Our target is human PRELI domain-containing protein 2 (PRELID2): MGVSVDVHQVYKYPFEQVVASFLRKYPNPMDKNVISVKIMEEKRDESTGVIYRKRIAICQNVVPEILRKSLSTLVILCWKKVSILKVPNIQLEEESWLNPRERNMAIRSHCLTWTQYASMKEESVFRESMENPNWTEFIQRGRISITGVGFLNCVLETFASTFLRQGAQKGIRIMEMLLKEQCGAPLAE

We start from this antibody Fv, with each chain numbered sequentially: VH: QVQLQESGAGLVKPSETLSLTCGVAGGSFSGYYWSWIRQPPGKGLEWIGEIYRSGWTDYNPSLKSRVTISVDTSKSQFSLKLSSVTAADTAVYYCARGLTFYDWSDAFDIWGQGTLVTVSS VL: DIQMTQSPSILSASVGDRVTITCRASQSISSFLAWYQQKPGKAPTLVIYKASSLESGVPSRFSGTESGTEFTLTISSLQPDDFATYYCQQYDSHPLTFGQGTKLEIK

Every structure and effect described here comes from computation, and none from experiment.

The first trial is heavy R53->F. This CDR-H2 arginine forms a salt bridge with target E95 and a hydrogen bond with target Y52. After the mutation, predicted binding deteriorates sharply. The binder has no reliable placement, probably because phenylalanine can replace neither polar interaction. The starting sequence remains our working design.

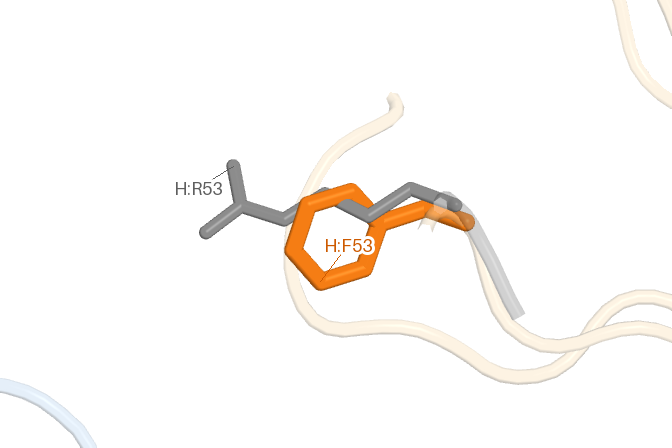
Heavy R53->F is overlaid with the old side chain in gray and the new in orange; target residues, blue in these close-ups, are too distant to appear here. The close-ups each come from a single predicted structure, whose polar contacts are dashed; the text follows the consensus of the predictions, so the two can differ.

Next we pair heavy Y52->L with light S30->N. The tyrosine lies against target E95, R108 and H110 and hydrogen-bonds to E95, while the serine only grazes target D6. Once both are in the sequence, expected affinity is much lower, and the pose is uncertain. Losing the tyrosine is the likelier cause, though this trial cannot separate the two.

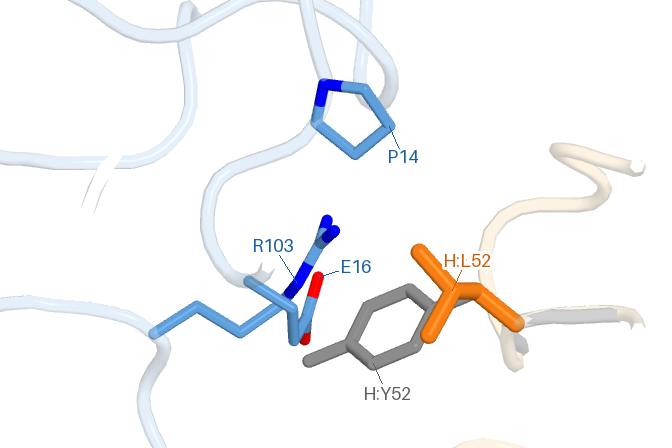
Heavy Y52->L is overlaid on the new pose, with target P14, E16 and R103.

In CDR-H1 we try heavy Y32->Q and Y33->Q. Heavy Y32 just brushes target R108, whereas heavy Y33 rests on target R108, H110 and K121 and hydrogen-bonds to H110. The pair is predicted to be highly unfavorable for binding. No dependable complex emerges, plausibly because glutamine lacks the broad face that heavy Y33 offers those side chains.

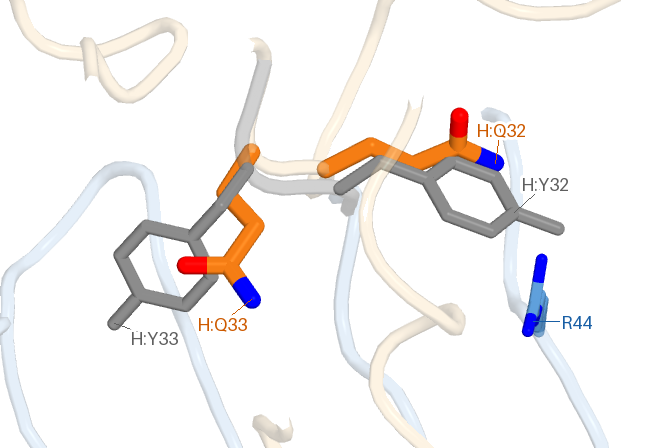
Heavy Y32->Q and Y33->Q are overlaid on the new pose, with target R44.

Now consider heavy W56->Y with light F32->W. The CDR-H2 tryptophan covers target H110, S119, M120 and K121, with a hydrogen bond to the M120 backbone. The CDR-L1 phenylalanine leans on target R141. With both mutations in place, modelled binding rises, and they enter the working design. Heavy Y56 still touches target H110, S119 and K121, while light W32 keeps target R141 and adds a hydrogen bond to target D6. That indole donor may help, but the credit belongs to the pair.

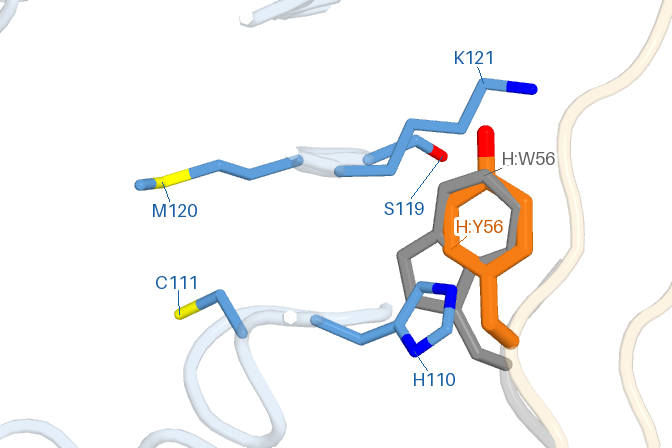
Heavy W56->Y is shown among target H110, C111, S119, M120 and K121.

Moving to CDR-H3, heavy F101->I replaces a ring that sits against target W97 and A106. This yields a binder predicted to grip the target more firmly than the working design, so we keep it. Isoleucine meets target A106, I107, R108 and E123, although heavy S105 loses its hydrogen bond to target K121. The smaller, branched side chain may fit these strands more closely.

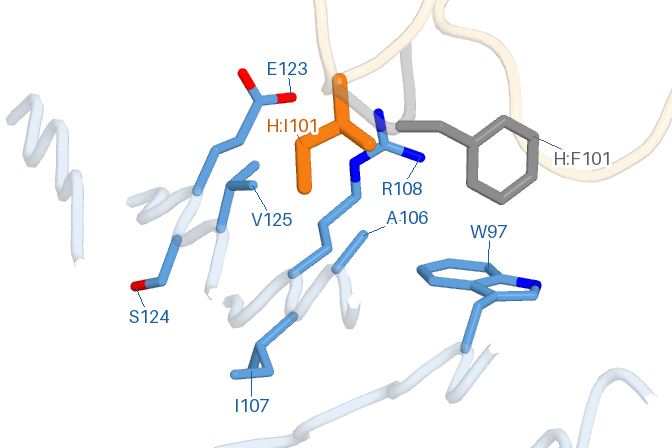
Heavy F101->I is shown with target residues including W97, A106, I107, R108 and E123.

In the same loop, heavy D106->H changes an aspartate that currently forms salt bridges with target K121 and R141. This mutation greatly weakens computed affinity. The model cannot settle on a pose, which suggests that this basic patch needs a negative partner.

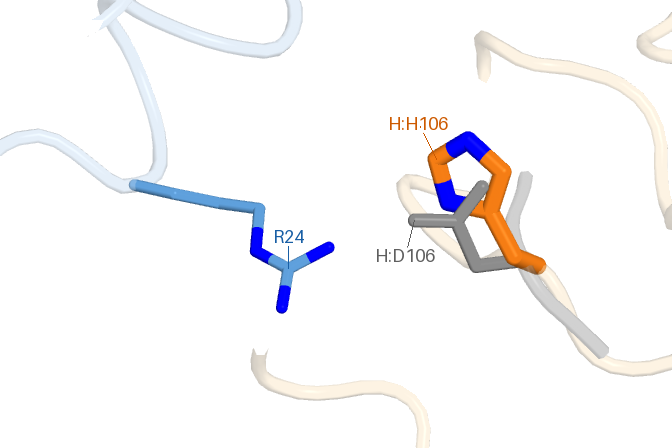
Heavy D106->H is overlaid on the new pose, with target R24.

Heavy G31->S adds a small side chain to a CDR-H1 residue whose backbone hydrogen-bonds to target R108. Predicted binding after this mutation is far poorer, with no trustworthy pose. Serine could make the same backbone bond, so the contacts do not explain the result.

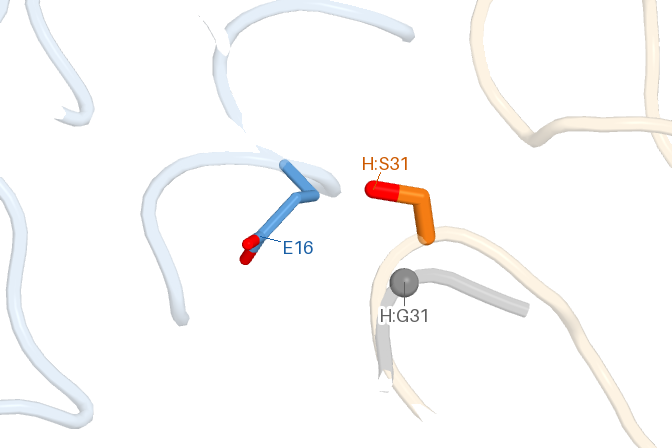
Heavy G31->S is overlaid on the new pose, with target E16.

Heavy Y52->W revisits the CDR-H2 tyrosine, which now hydrogen-bonds to target E95 and R108 and also touches target H110. Once tryptophan is in the sequence, affinity is expected to be far lower, and the binder's placement is doubtful. Since leucine also fared badly, albeit in a pair, this site may need both the size and the hydroxyl of tyrosine.

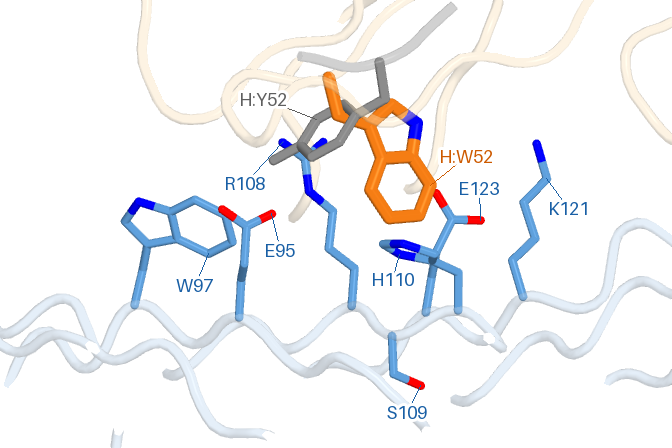
Heavy Y52->W is shown with target residues including E95, W97, R108 and H110.

The next trial combines heavy Y32->D with light H94->F. The tyrosine is only marginally in contact with target R108, and the CDR-L3 histidine pairs backbone to backbone with target G2. Together they are roughly neutral for predicted binding, so the working design stands. Both contacts persist, light F94 reaches target K121 and R143, and heavy Y56 and D58 pick up interactions. However, hydrogen bonds to target N104, S119 and S145 disappear, so gains and losses may cancel.

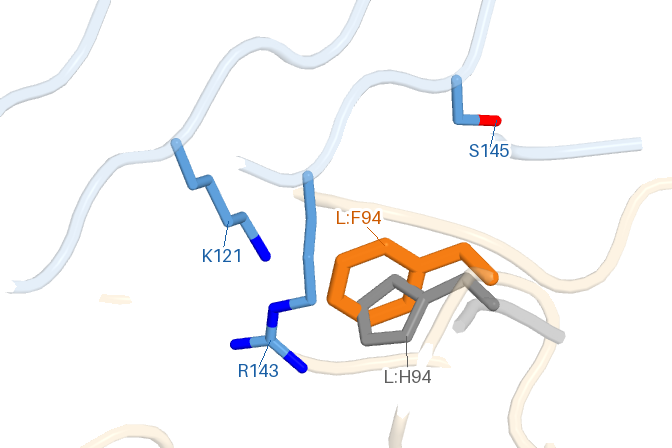
Light H94->F is shown beside target K121, R143 and S145.

Heavy D106->S puts a small hydroxyl side chain in place of the aspartate bridging target K121 and R141. With serine there, modelled binding falls steeply, leaving no credible pose. Histidine and serine differ considerably in size, so the missing charge is the likely common cause.

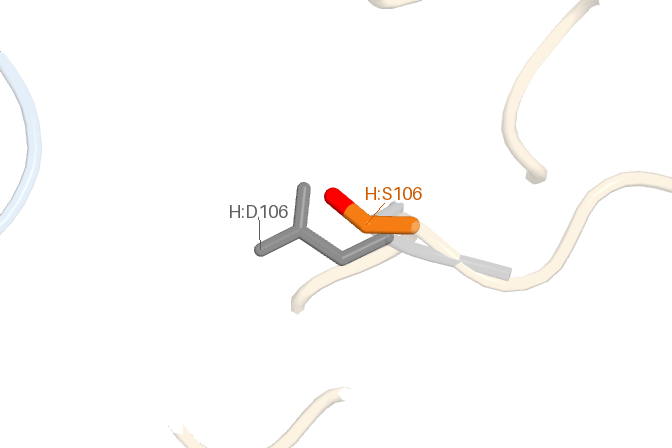
Heavy D106->S is overlaid on the new pose, with no target residue near enough to draw.

Now take heavy W104->F with light H94->Y. The CDR-H3 tryptophan lies across target E123, I139, Q140 and R141, and the histidine has its backbone bond to target G2. The resulting binder is predicted to hold the target more firmly, and it becomes the working design. Heavy F104 keeps those neighbors and adds target S124 and V125. Light Y94 retains the backbone bond, settles against target K121, R143 and S145, and hydrogen-bonds to the first two. Its hydroxyl may supply what phenylalanine could not, though either mutation could drive the gain.

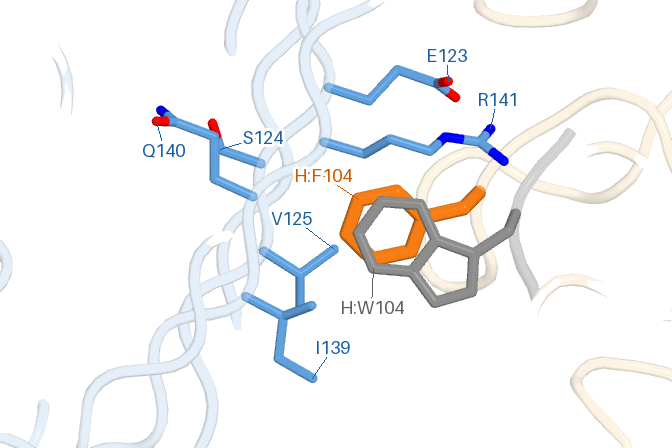
Heavy W104->F is shown against target E123, S124, V125, I139, Q140 and R141.

Heavy S30->I alters a CDR-H1 serine that scarcely reaches target W97. This leaves computed affinity about as it is, and we keep serine. Isoleucine does nestle against target W97, but heavy Y102 loses touch with target M105, perhaps offsetting the benefit.

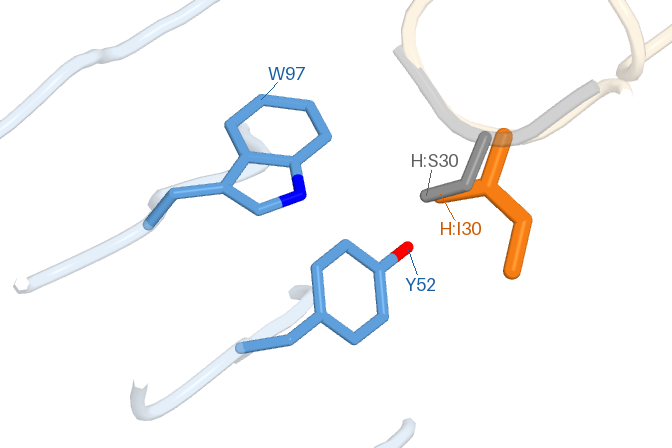
Heavy S30->I is shown near target Y52 and W97.

Then we have heavy G31->W with heavy D58->Y. The glycine makes its backbone bond to target R108, while the CDR-H2 aspartate hydrogen-bonds to target S119 and forms a salt bridge with target K121. After these mutations, predicted binding deteriorates slightly, so neither is kept. Heavy W31 preserves the backbone bond and contacts target Y52 and W97, so there is room here for a side chain. Heavy Y58 lies on target S119 and K121 and bonds to the target backbone around M120. The lost salt bridge may just outweigh these additions.

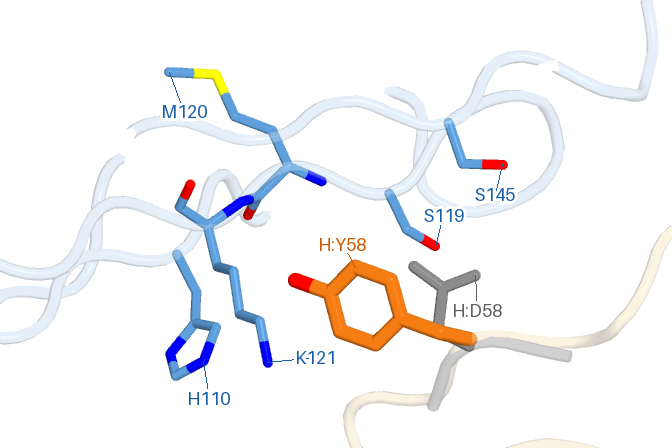
Heavy D58->Y is shown with target H110, S119, M120, K121 and S145.

We turn to heavy D106->Q with light W32->Q. The aspartate now pairs with target R143, and the tryptophan touches target D6 and R141, hydrogen-bonding to D6. Once both glutamines are present, expected affinity is much lower. Heavy Q106 hydrogen-bonds to target R143 and light Q32 to target R141, but these bonds appear to be poor substitutes for a salt bridge and a large aromatic surface.

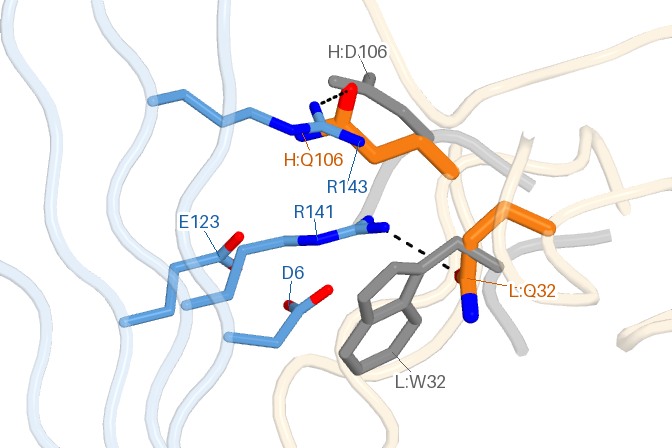
Light W32->Q and heavy D106->Q are shown with target D6, E123, R141 and R143.

The best design overall carries heavy W56->Y, F101->I and W104->F with light F32->W and H94->Y. It has a confidently modelled interface and is predicted to bind far better than the start.

Here is its sequence: VH: QVQLQESGAGLVKPSETLSLTCGVAGGSFSGYYWSWIRQPPGKGLEWIGEIYRSGYTDYNPSLKSRVTISVDTSKSQFSLKLSSVTAADTAVYYCARGLTIYDFSDAFDIWGQGTLVTVSS VL: DIQMTQSPSILSASVGDRVTITCRASQSISSWLAWYQQKPGKAPTLVIYKASSLESGVPSRFSGTESGTEFTLTISSLQPDDFATYYCQQYDSYPLTFGQGTKLEIK

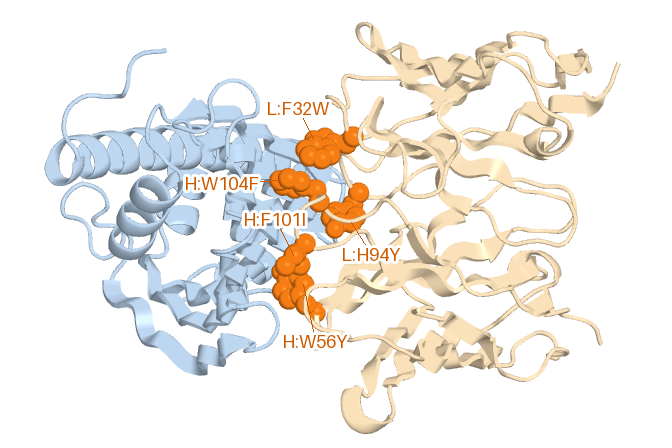
The whole complex shows the target in pale blue and the binder in pale orange, with side chains that differ from the start as orange spheres.

So what does this target want? It presents a face of strands rich in charged side chains, and the predictions favor matching those charges: arginine at heavy 53 for target E95, acids at heavy 50 and 58 for target K121, and aspartate at heavy 106 for the basic patch around target R143. Heavy 106 has the most support, while heavy 50 was never varied.

The predictions also favor tyrosines at heavy 33 and 52 around target H110, and isoleucine over phenylalanine at heavy 101, against target A106 and R108. On the evidence of paired mutations, they prefer heavy Y56 with light W32, and heavy F104 with light Y94. These rings lie against long target side chains, and all but the phenylalanine add hydrogen bonds.

They argue against neutralizing heavy R53 or D106, replacing the central tyrosines, or putting serine at heavy 31. Extra hydrophobic contact at the rim, as at heavy 30, brings no clear predicted gain.